# Minibinder substitutions against a Clostridium beijerinckii 3D domain-containing protein

The target was a 3D domain-containing protein from Clostridium beijerinckii.

Target sequence: MTKKKEAEEKEQEKSVTPEWKDFILTFYTSLDSENSSAGPVTCQNKPLTPGGVANNVIPLNTQIYLDGYGQVTVNDKGSDKYFGVDNRLDVFVQREPGEDDHDYFRRVNSYGVQRVRGYIVK

Starting binder: GEEFFDEDYPYSVAVTPDGVAVYAEDEEEAEDLADQFEELREKNGGNLSFELNAKTVDELADKLLDVMEELRRRGYKLPKRFRFERYPQ

The two are predicted to dock like this:
Amino acid sequence: MTKKKEAEEKEQEKSVTPEWKDFILTFYTSLDSENSSAGPVTCQNKPLTPGGVANNVIPLNTQIYLDGYGQVTVNDKGSDKYFGVDNRLDVFVQREPGEDDHDYFRRVNSYGVQRVRGYIVK
Amino acid sequence: GEEFFDEDYPYSVAVTPDGVAVYAEDEEEAEDLADQFEELREKNGGNLSFELNAKTVDELADKLLDVMEELRRRGYKLPKRFRFERYPQ
Repeated sequence: MTKKKEAEEKEQEKSVTPEWKDFILTFYTSLDSENSSAGPVTCQNKPLTPGGVANNVIPLNTQIYLDGYGQVTVNDKGSDKYFGVDNRLDVFVQREPGEDDHDYFRRVNSYGVQRVRGYIVK
Repeated sequence: GEEFFDEDYPYSVAVTPDGVAVYAEDEEEAEDLADQFEELREKNGGNLSFELNAKTVDELADKLLDVMEELRRRGYKLPKRFRFERYPQ
């Protein structure tokens, strides 16, 4: 009974494990100057919202868990040079209340390139 | 006088119809900016000219934003996302 019970528990623990991988994060703003003629919208012409990220090869609407950031959703596209690989994400950062354009741009750019662990949520 | 980049300005961006030159203390930051301005220059058929100088990275960020706003006002073709990516050491 004890050995059989332990084997059954091991089988149940074997069910689903996420595939952790390294992601490279950069960060972008909703500033009009950066979003040119289309305005501050995603590639599907929807508002930029917290929790959205840009990537050109991961399917749109894919959810990704990022350690330290929580769950994000691929809802945008960026430059093929940087985001044409499956481990680089451009994270939208919302403006803070009362933050002017220069403070917003400086704050978000100061986050810099970051490396985090994460996995595709299924 | 004769000046490629002023030593009092550790950050410089020069865009002409023929090319782009960027100087910054971090080489990766300089390369990323140069790539983006080269793309911007090509999108506009080389019809783009300006120069920026800055003493700090914060001043550079402010001037980068200002020039992008001016180019948008003038109807230039802009990239969907312009960025000044920082490479912390």

All structures and binding effects described here were predicted by computation, and none was measured.

## Contacts with the target's T26, H102 and R106

Trial 1 made the substitution E85T in the binder's loop, where the glutamate had rested against the target's T26. It was predicted to stabilize the complex and was carried forward. The threonine only grazed the target's T26 and V113. Nearby, binder R81 gained a hydrogen bond to the backbone of target K77, and binder R83 traded contacts with the target's T26 and F83 for one with Y28. The gain may have come from this rearrangement or from removing a charge that had no salt-bridge partner.

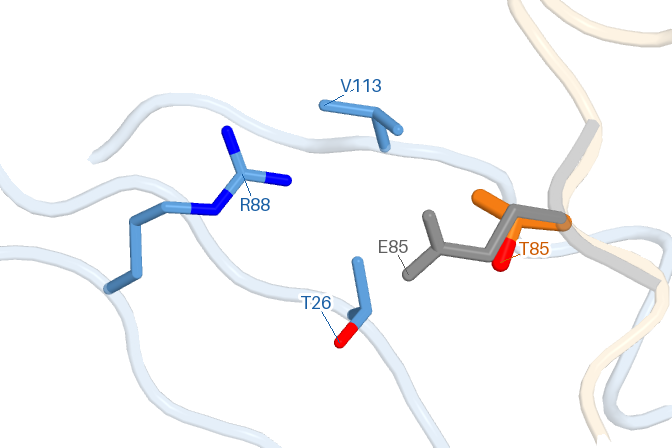
E85T is shown near the target's T26, R88 and V113, with the old side chain in gray, the new one in orange and target residues in blue. Here and below, any dashes link polar atoms that lie close in one sampled model; the text goes by what most predictions agree on, which may be fewer bonds.

Trial 2 introduced D62E in the binder's second helix. The aspartate had lain against the target's H102 and R106, forming a salt bridge with the latter. The calculation strongly disfavored the change. Glutamate kept the salt bridge but no longer nestled against R106, and binder D58 and L65 also lost contacts. Since the charge was unchanged, the extra methylene probably disturbed a close fit between helices.

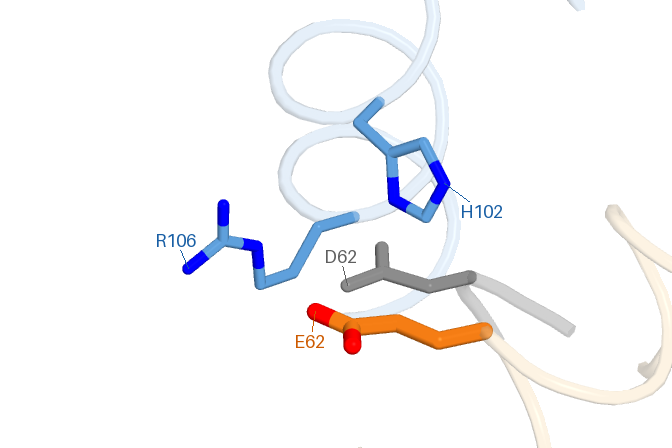
D62E is shown with the target's H102 and R106.

## The binder's loop and the adjoining helix

In trial 3, F82Y added a hydroxyl to a binder ring that had contacted the target's F105. Relative to the best design so far, this was predicted to destabilize the complex. The tyrosine lay against the target's Y82 and F83 instead, and binder F84 also lost hold of F105. A purely nonpolar ring may better suit that aromatic surface.

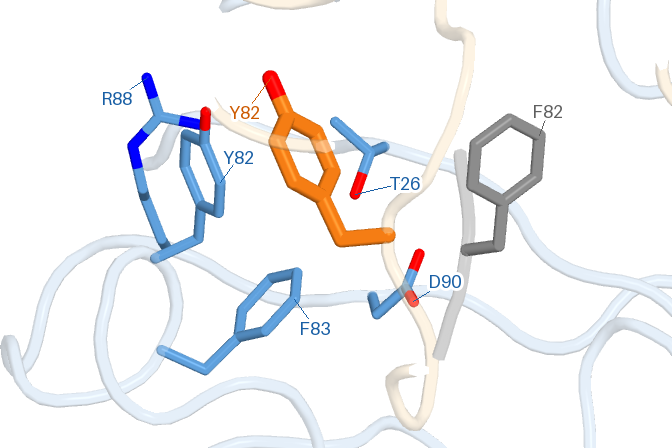
F82Y is shown, with the old binder overlaid on the new pose, near the target's Y82, F83 and D90.

Trial 4 tested L78N at a binder loop position that had leaned on the target's S36. It was disfavored by the calculation. Asparagine made only glancing contact with the target's S33 and N35, and binder R81 lost its bond to the target's K77 backbone. Leucine's nonpolar bulk may have helped seat the loop.

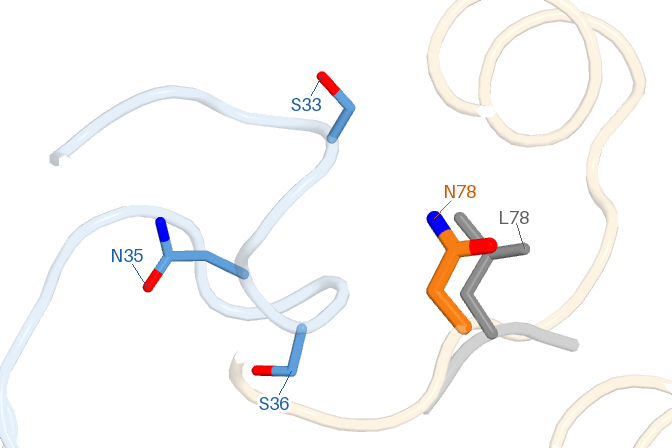
L78N is shown with the target's S33, N35 and S36.

Trial 5, R83V, replaced a binder arginine that had contacted the target's Y28 and formed salt bridges with E34 and D90. The substitution was predicted to destabilize the complex. Valine scarcely reached either acid, and binder F84 lost contact with target F105. A short, nonpolar side chain was probably a poor match for this polar site.

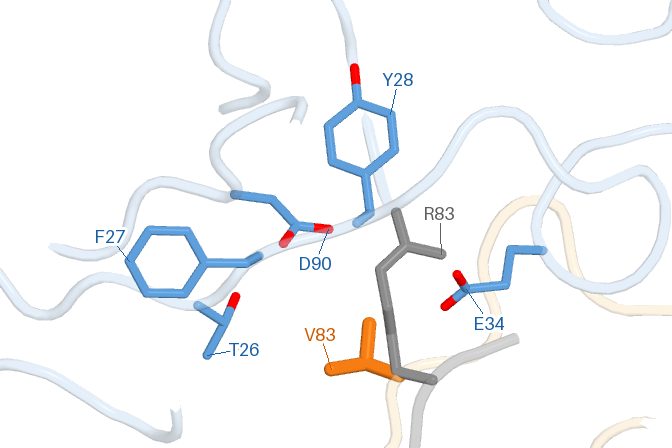
R83V is shown with the target's Y28, E34 and D90.

Trial 6 combined D58N, R72Q and F84Y. On the target, binder D58 had contacted R106, R72 had brushed D32, and F84 had rested on F105 and N109. The calculation disfavored the set. N58 kept its contact and Q72 hydrogen-bonded to the target's D32 backbone, but Y84 retained only a faint contact with N109. The lost aromatic contact may have mattered, although no substitution was tested alone.

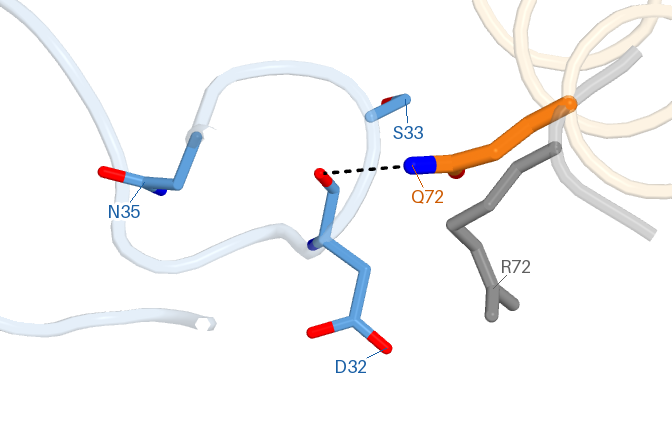
R72Q is shown with the target's D32, S33 and N35.

Trial 7 made R83P, again replacing the binder arginine beside the target's Y28, E34 and D90. A large destabilization of the complex was predicted. The binder shifted, the proline met the target's Y82, and binder R81 lost its bond to the target's K77 backbone. Proline cannot donate a hydrogen bond and restricts the backbone, either of which could have unseated the loop.

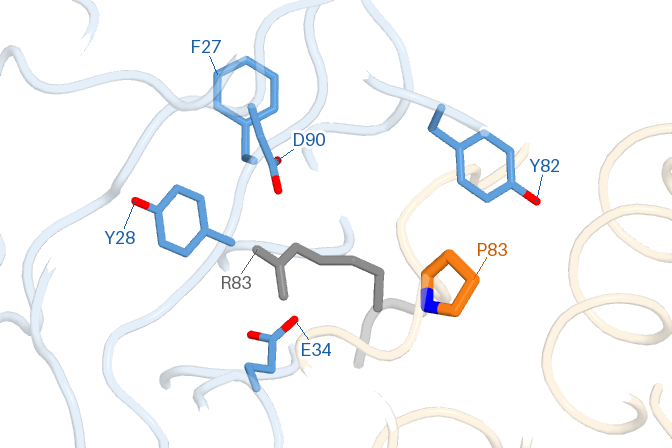
R83P is shown with the target's Y28, E34, Y82 and D90.

Trial 8 made R83Q at the same site, where arginine had bridged the target's E34 and D90. The calculation favored it, and it joined E85T in the best design so far. Glutamine kept the contact with target Y28 and hydrogen-bonded to D90 and the F27 backbone. Together with the valine and proline results, this suggested that the site needed reach and hydrogen bonding more than positive charge.

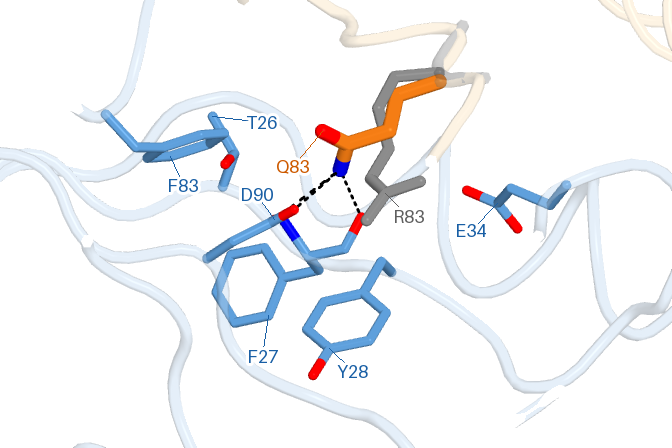
R83Q is shown with the target's F27, Y28, E34 and D90.

## The binder's second helix against the target's D32 and F105

Trial 9 tested R72K, where the binder's arginine had rested against the target's D32. The predicted stability of the complex was essentially unchanged, and the substitution was not retained. Lysine made the same contact, so either long, basic side chain appeared adequate.

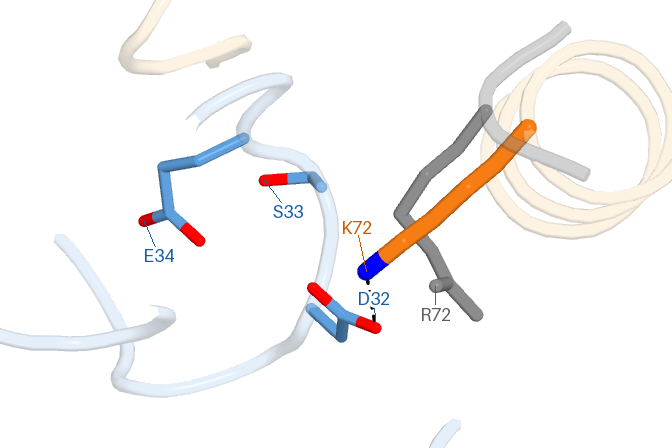
R72K is shown with the target's D32, S33 and E34.

In trial 10, L65W enlarged a binder residue that had sat among the target's L31, D101, H102 and F105. It was strongly disfavored by the calculation. No reliable binding arrangement emerged, plausibly because the indole ring was too large for the space that leucine had filled.

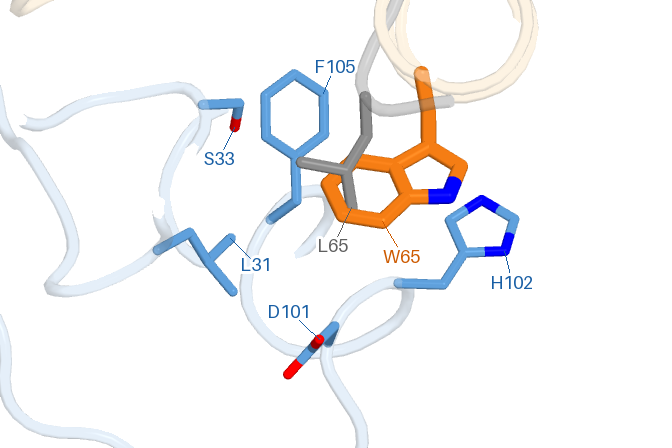
L65W is shown with the target's L31, D101, H102 and F105.

Trial 11 combined D62S, L64A and R86G. Binder D62 had paired with target R106, L64 had grazed target F105, and R86 had contacted target N109 while bonding backbone to backbone with V113. The set was predicted to destabilize the complex greatly. The binder could not be placed with confidence. Removal of the salt bridge and added loop flexibility were both possible causes, but could not be separated.

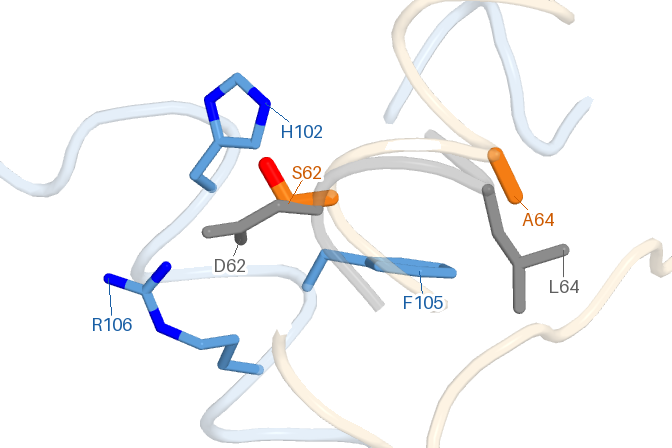
D62S and L64A are shown, with the variant overlaid on the earlier design's pose, near the target's H102, F105 and R106.

## Contacts around the target's S36, D76 and V113

Trial 12 introduced Y87R, where the binder's tyrosine had lain against the target's V113. The calculation disfavored it by a wide margin. Arginine turned to target S110 and bonded to its backbone, while binder R81, F82 and Q83 each lost a hydrogen bond to the target's backbone. The ring's contact with valine may have held the whole loop in register.

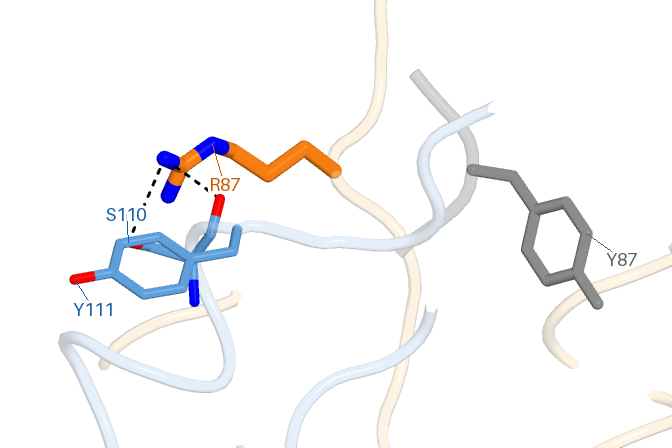
Y87R is shown, with the old binder overlaid on the new pose, near the target's S110 and Y111.

Trial 13 made K80Q at a binder residue that had shared a backbone hydrogen bond with the target's S36. The calculation was essentially indifferent, and lysine was kept. Glutamine made only light contacts around the target's S36 and K77, suggesting that neither the lysine's charge nor that bond was critical.

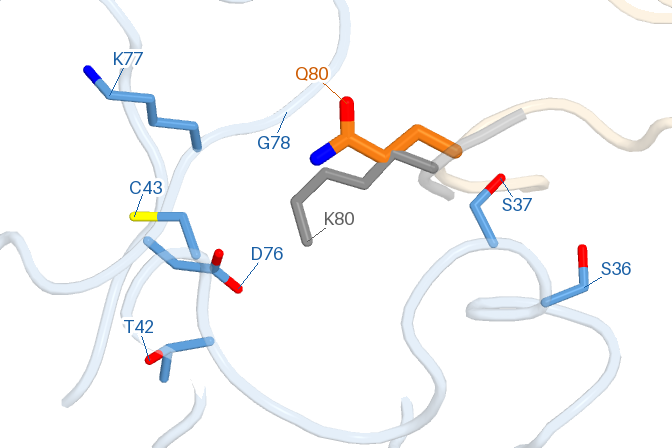
K80Q is shown with the target's S36, S37, D76 and K77.

Trial 14 combined E31D, D58T and P79A. Binder E31 had made no consistent target contact, D58 had touched target R106, and P79 had skimmed target N35 and S36. Severe destabilization of the complex was predicted. No dependable pose was found, and the modest original contacts did not explain so large an effect.

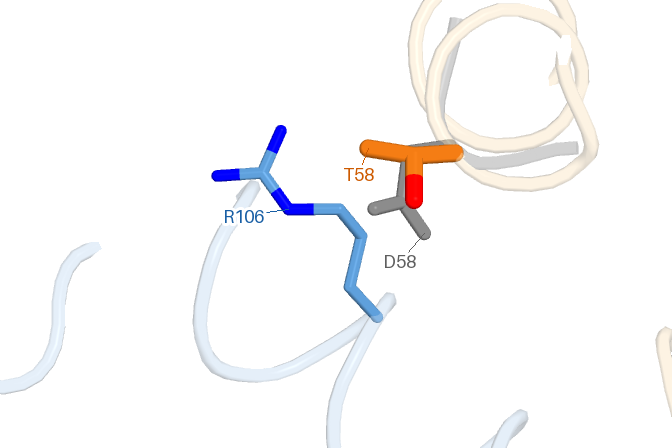
D58T is shown with the target's R106.

Trial 15 brought together D32E, R81T and Y87E. Binder D32 had hydrogen-bonded to target Y82, R81 had engaged the target's Y28, N35, D76 and K77, and Y87 had contacted target V113. The calculation strongly disfavored this combination. The binder's position became uncertain, perhaps because several anchors were altered at once.

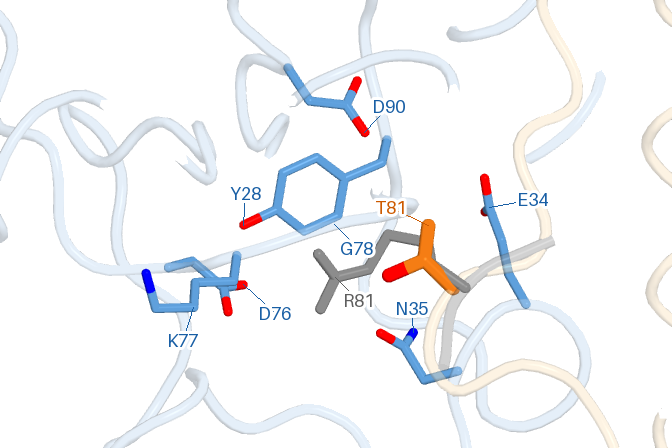
R81T is shown, with the variant overlaid on the earlier design's pose, near the target's Y28, N35, D76 and K77.

Trial 16 combined R72K, T85Q and R86E. Binder R72 had contacted target D32, T85 had touched target T26, and R86 had met the target's N109 and V113. The set was predicted to stabilize the complex, and all three were retained. Q85 reached between the target's T26, F27, G112 and V113, hydrogen-bonding to the backbones of F27, V108 and N109. E86 kept the backbone bond to target V113 and added one to N109, while K72 made only light contacts. Because R72K alone had been neutral, the loop substitutions probably supplied the gain, though their shares were unresolved.

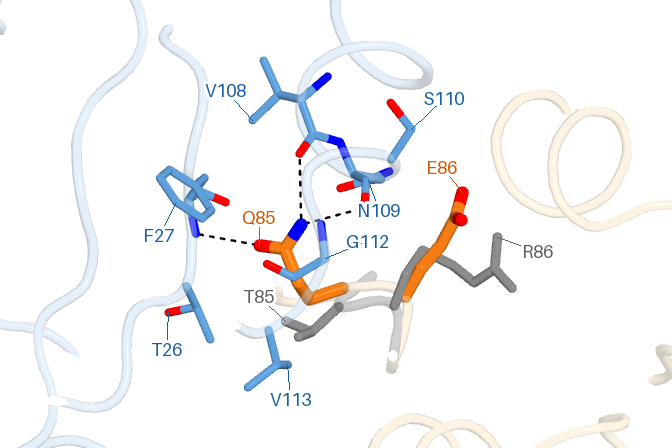
T85Q and R86E are shown with the target's T26, F27, V108, N109 and V113.

## The interface as a whole

The best design overall came from trial 16. It differed from the start by R72K, R83Q, E85Q and R86E, and was favored far above it by the calculation, with a confidently modelled interface.

Final binder: GEEFFDEDYPYSVAVTPDGVAVYAEDEEEAEDLADQFEELREKNGGNLSFELNAKTVDELADKLLDVMEELKRRGYKLPKRFQFQEYPQ

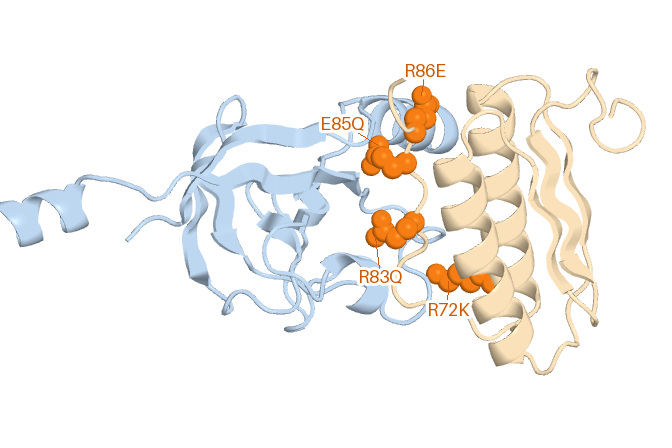
The final complex is shown with the target in pale blue, the binder in pale orange and the side chains that differ from the start as orange spheres.

The predictions favored a binder whose helix fitted closely against the target's H102, F105 and R106, with a short acidic side chain at binder position 62 and leucine at 65. Lengthening the first or enlarging the second was strongly disfavored. Position 72 accepted either arginine or lysine.

In the binder's loop, the predictions favored leucine at 78, phenylalanine at 82 against target F105, and tyrosine at 87 against target V113. At 83 they favored glutamine, which could hydrogen-bond to target D90. Q85 and E86 were favored as a pair that bonded to the target's backbone around N109. Binder R81, paired with target D76, and F84, against target N109, also appeared worth preserving, although they were changed only in combinations. The loop substitutions to avoid were asparagine at 78, tyrosine at 82, valine or proline at 83, and arginine at 87.